Researcher: The target is a DUF1573 domain-containing protein from Dysgonomonas.

Target sequence: MKKYYFLFLVLGFISINLYSQTASSTLSFEERTHDFGKIEEKDGRVSHTFNFKNTGSQPVVINNIVTGCGCVSNEYSKEPIQPGATGKIVISYNPAYRPGNFSREITIFSNNGDYVNWVTIKGEVIPFEHPVEEDYPYAFGDGLYLSLKTLAFGRIPVGATNEIELRYANDTNKPMTLKFVIDGNYPNISFINPALLKSKERGKVIVRYTMPESNNKEISVNIYPVVNGKKLQQPLTLKVTGSK

Starting minibinder: MEEPIRELEEYVALGGRATRAERNRAVAALNELRLYIDSSPEAEAAYERAFSYLVRNDPEAYEAILRILR

Modeller: All structures and binding outcomes here are computed predictions, with nothing measured experimentally.

Researcher: Binder L35 rests against target A152 and K239, while binder I68 touches L148 and shares a backbone hydrogen bond with E165. Is predicted binding better with L35→F and I68→E?

Modeller: No, far worse, with no reliable placement on the target. Phenylalanine may be too bulky, or glutamate unwelcome beside greasy L148 and acidic E165.

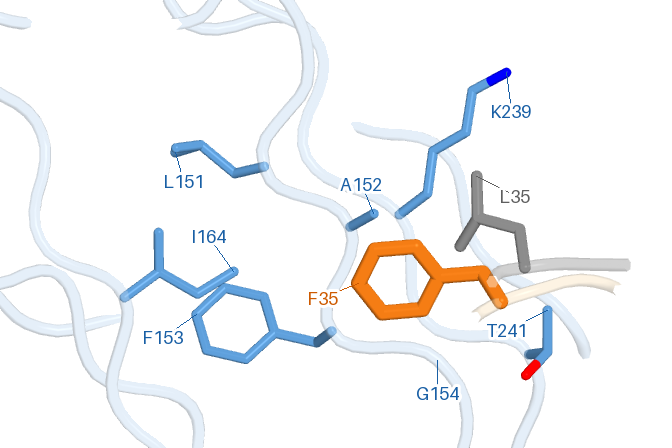
L35→F near target A152 and K239, overlaid on the starting pose, with the old side chain gray, the new orange and target residues blue. These views use one predicted model apiece and draw its polar contacts as dashes; the text counts only contacts that most of the models share.

Researcher: Binder E7 grazes target Y138, and binder D38 forms a salt bridge with R155. Does E7→R with D38→L gain or lose predicted affinity?

Modeller: It loses a great deal, and its position becomes uncertain. Leucine cannot pair with R155, a plausible cause, though the charge reversal may contribute.

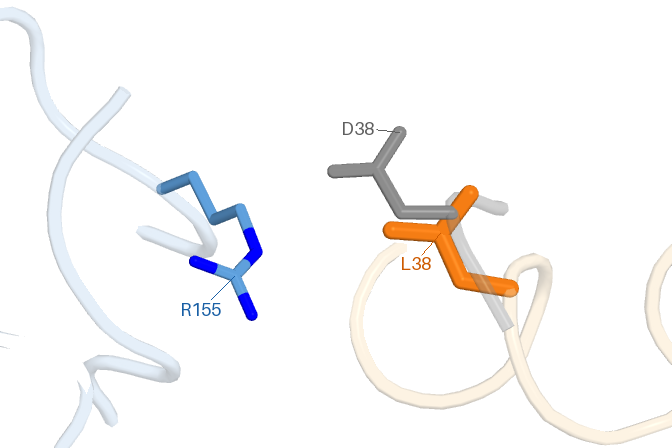
D38→L beside target R155.

Researcher: Binder N31 brushes target T150 and A152, and binder A64 has no lasting contact. Are N31→F and A64→R a predicted improvement or a liability?

Modeller: An improvement, and this becomes the working design. F31 nestles against L148, L151, A152 and I164. R64 makes a salt bridge with D135 and hydrogen-bonds to its backbone, despite lying near positive R167. Binder R67 stops leaning on E165. Covering a hydrophobic patch and pairing charges could both help.

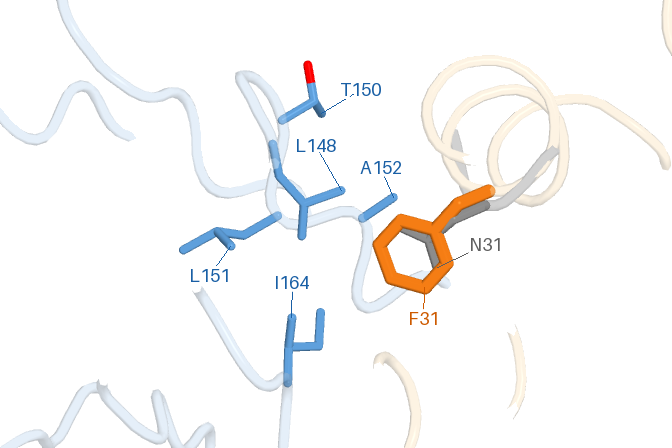
N31→F among target L148, L151, A152 and I164.

Researcher: Binder A21 skims target E133, E134 and P137, while binder Y62 has no stable contact. Is modelled binding better with A21→L and Y62→F?

Modeller: No, worse. L21 settles against E133 and P137, F62 stays off the target, and binder R67 is no longer close to R167. These contacts don't explain the decline.

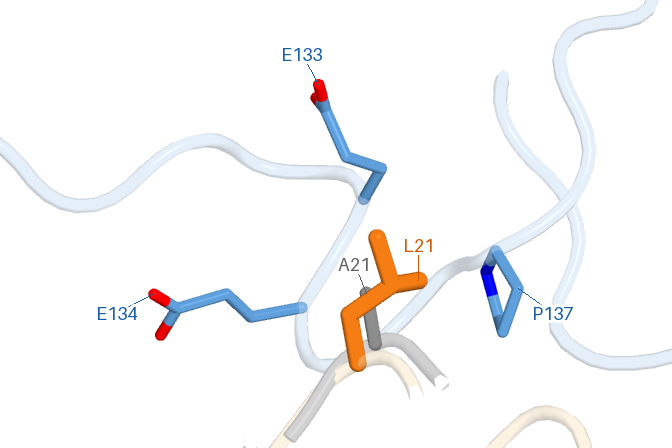
A21→L near target E133, E134 and P137.

Researcher: Binder F31 covers the patch around target I164, and L35 meets A152 and K239. Does F31→K with L35→Y gain or lose computed affinity?

Modeller: It loses heavily, with no dependable binding arrangement. Lysine would put charge on a hydrophobic surface, and tyrosine may crowd leucine's space.

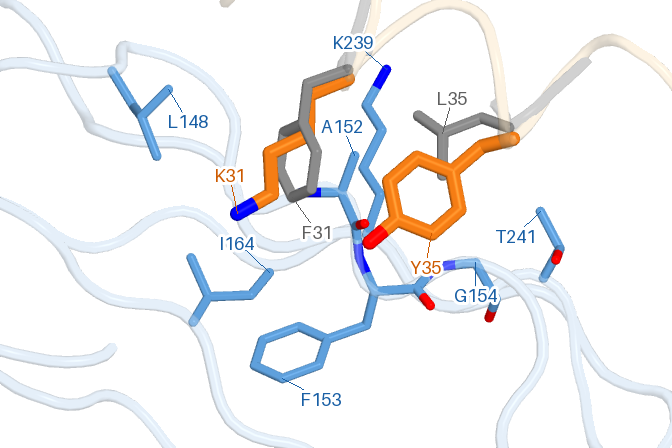
F31→K and L35→Y near target L148, A152, I164 and K239, overlaid on the working design's pose.

Researcher: Binder R20 lies against target Y97 and forms salt bridges with E134 and D135. Binder R25 rests on P137 and Y138. Are R20→E and R25→Y expected to help or hurt?

Modeller: They hurt badly, leaving the placement unresolved. Glutamate would probably repel the acidic residues that arginine attracts, though tyrosine may share the blame.

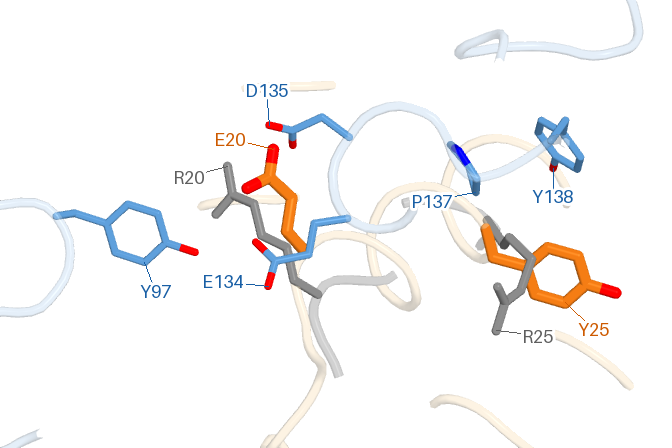
R20→E and R25→Y near target E134, D135, P137 and Y138, overlaid on the working design's pose.

Researcher: Binder R64 engages both the side chain and backbone of target D135. Is predicted binding better with R64→K?

Modeller: No, far worse. Lysine keeps the salt bridge but loses the backbone hydrogen bond and close packing. Charge alone seems insufficient, and arginine's longer reach and broad hydrogen-bonding tip probably matter.

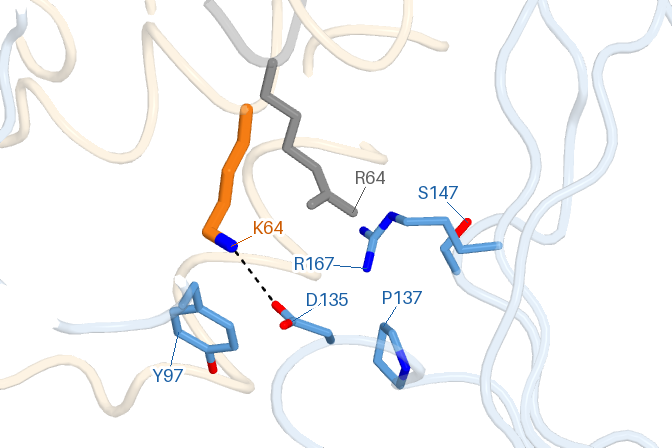
R64→K near target D135 and R167.

Researcher: Binder R25 contacts target P137 and Y138, and binder R67 sits near similarly charged R167. Does R25→F with R67→Q gain or lose predicted affinity?

Modeller: It loses sharply, and no convincing complex emerges. Glutamine should ease repulsion, so the ring at 25 may fit poorly, but neither change is isolated.

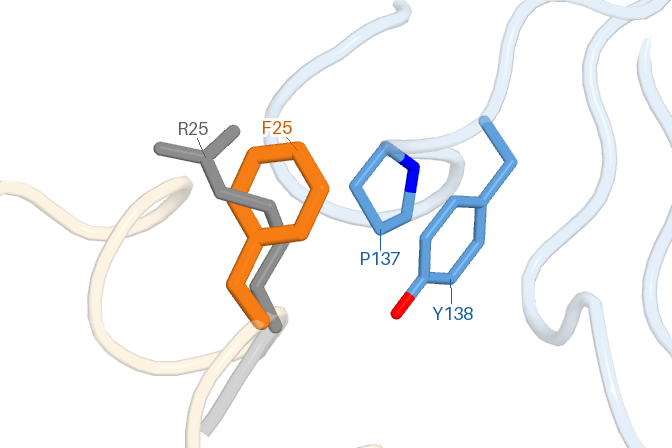
R25→F beside target P137 and Y138.

Researcher: Take binder A21 again, lightly touching target E133, E134 and P137. Is A21→L alone a predicted improvement or a liability?

Modeller: An improvement, and it joins the working design. Leucine reaches E133 and P137, probably filling space that alanine leaves open. That implicates Y62→F in the earlier decline, although position 62 makes no lasting target contact.

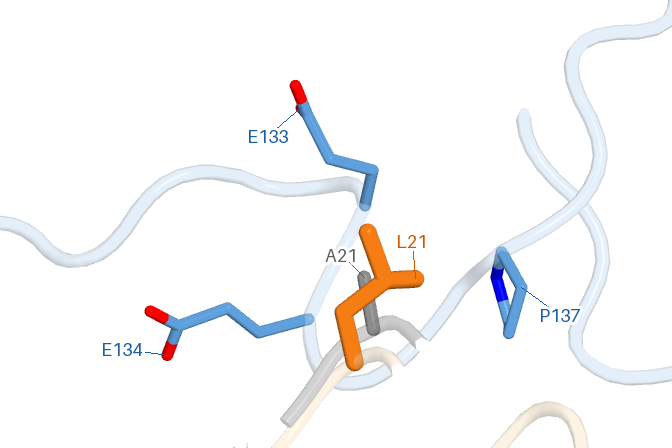
A21→L alongside target E133, E134 and P137.

Researcher: Binder L35 sits against target A152 and K239, and R64 holds D135. Is computed binding better with L35→H and R64→E?

Modeller: No, far worse, without a trustworthy pose. Glutamate would face another negative charge at D135, and polar histidine may replace leucine's hydrophobic contact poorly.

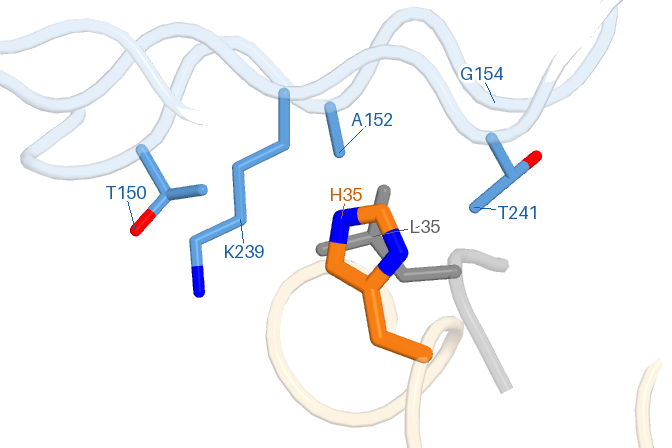
L35→H near target A152 and K239, overlaid on the working design's pose.

Researcher: Binder R64 pairs with target D135, while I68 touches L148 and bonds to the E165 backbone. Does R64→T with I68→M gain or lose modelled affinity?

Modeller: It loses substantially. T64 makes no lasting contact. M68 still touches L148, but the backbone bond disappears, and binder R70 loses its packing and salt bridge with E165. Threonine is probably too short for D135, and either change could loosen the binder's tail.

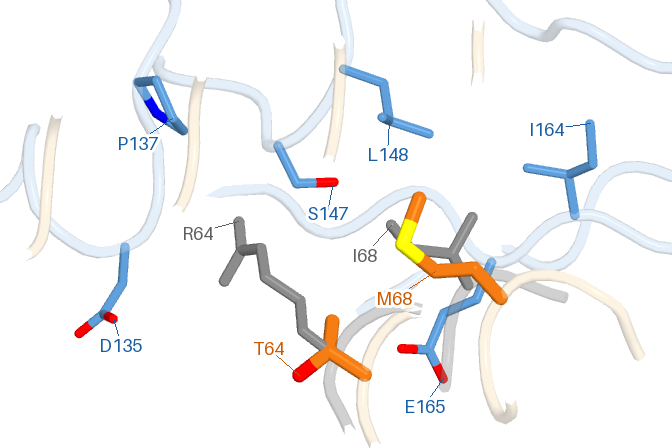
R64→T and I68→M near target D135, L148 and E165.

Researcher: Binder F51, in the third helix, has no persistent target contact. Is F51→M expected to help or hurt?

Modeller: It hurts greatly. M51 also stays clear of the target, yet R64 loses its hydrogen bond to the D135 backbone. The ring may support the helix arrangement that positions R64.

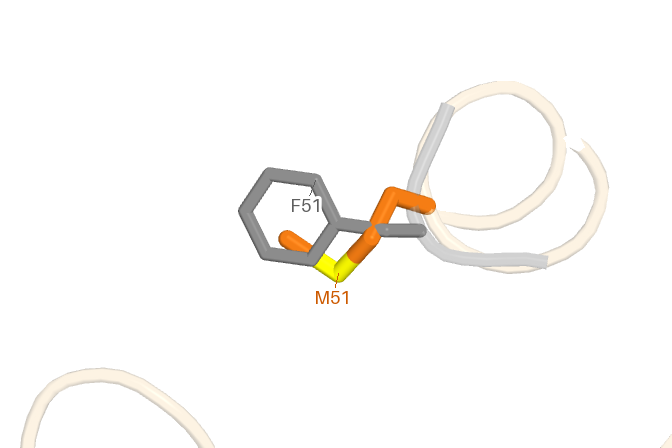
F51→M, with no target residue close enough to draw.

Researcher: Binder N24 hydrogen-bonds to target D135 and the E134 backbone, and binder A28 lies against Y138. Is predicted binding better with N24→Q and A28→L?

Modeller: No, far worse, and the binder has no clear placement. Both side chains grow, so either might push the second helix away from a close fit.

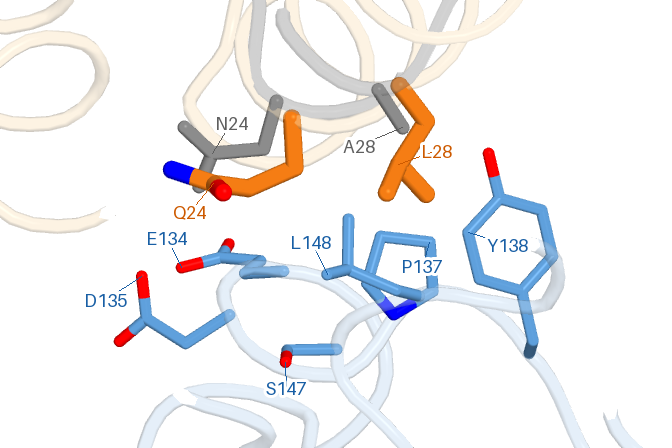
N24→Q and A28→L near target E134, D135 and Y138, overlaid on the working design's pose.

Researcher: Binder R20 touches target Y97 and E134 and pairs with D135. R25 rests on P137 and hydrogen-bonds to its backbone. Does R20→S with R25→Y gain or lose computed affinity?

Modeller: It loses markedly, with no credible docking position. Serine adds no repulsion, so losing arginine's contacts at either position, or introducing tyrosine, may be enough.

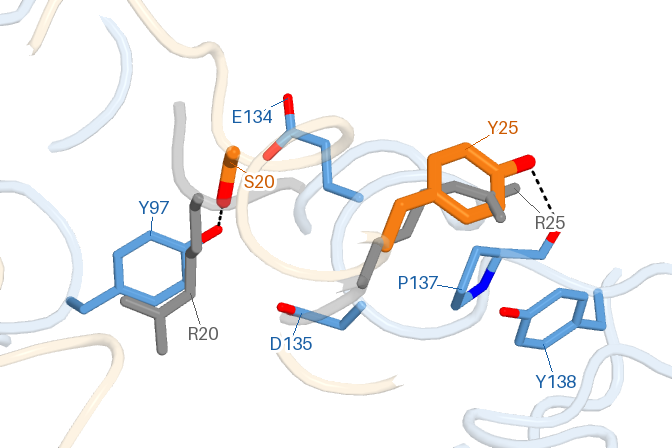
R20→S and R25→Y near target Y97, D135 and P137, overlaid on the working design's pose.

Researcher: Binder P4 in the first helix and I65 in the fourth have no sustained target contacts. Are P4→L and I65→F a predicted improvement or a liability?

Modeller: An improvement, and both enter the working design. Neither new residue holds the target, but binder R70 gains a backbone hydrogen bond with E163. Either change might adjust the fold and reposition the tail.

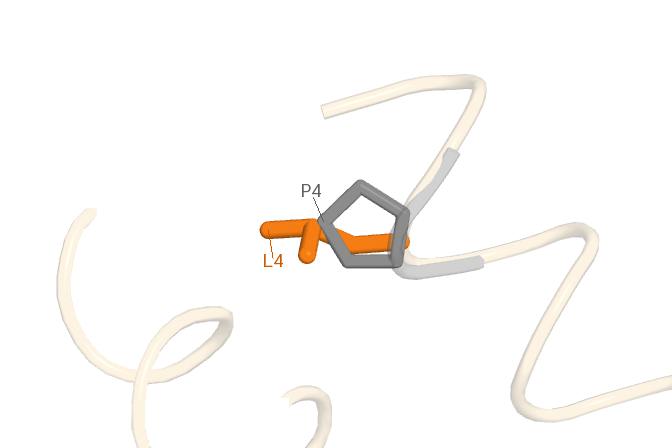
P4→L, with no target residue near enough to show.

Researcher: Which design is best overall?

Modeller: The one carrying P4→L, A21→L, N31→F, A64→R and I65→F. Its predicted binding is far better than the start's, and its interface is modelled with confidence.

Final sequence: MEELIRELEEYVALGGRATRLERNRAVAALFELRLYIDSSPEAEAAYERAFSYLVRNDPEAYERFLRILR

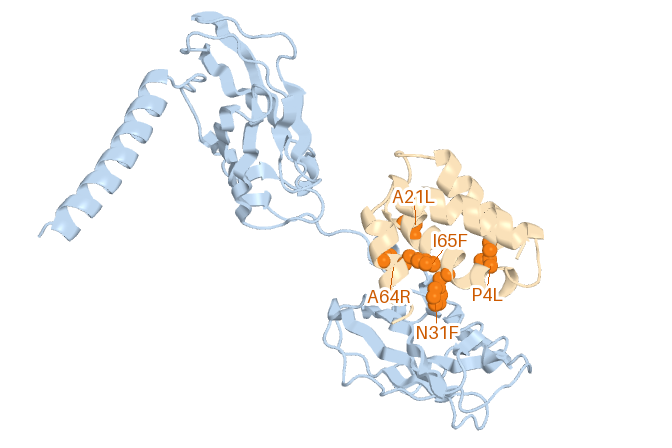
The final complex, with the target pale blue, the binder pale orange and changed side chains as orange spheres.

Researcher: What does this target want from a binder?

Modeller: The predictions favor hydrophobic contacts along the binder's second helix: leucine at 21 against target E133 and P137, phenylalanine at 31 against A152 and I164, and leucine at 35 against A152 and K239. Around acidic D135 they favor binder R20, N24 and especially R64, where even lysine falls short. The best design also keeps binder R25 on P137, small A28 against Y138, and D38 paired with R155, while I68 and R70 hold the target strand around E163 and E165.

They disfavor replacing arginine at 64, or altering F51 and probably Y62, although those two make no lasting target contact. Also avoid rings at 25 or 35, acids at 20 or 68, lysine at 31, leucine at 38 and larger residues at 24 or 28, though these warnings rest on paired changes and are less certain.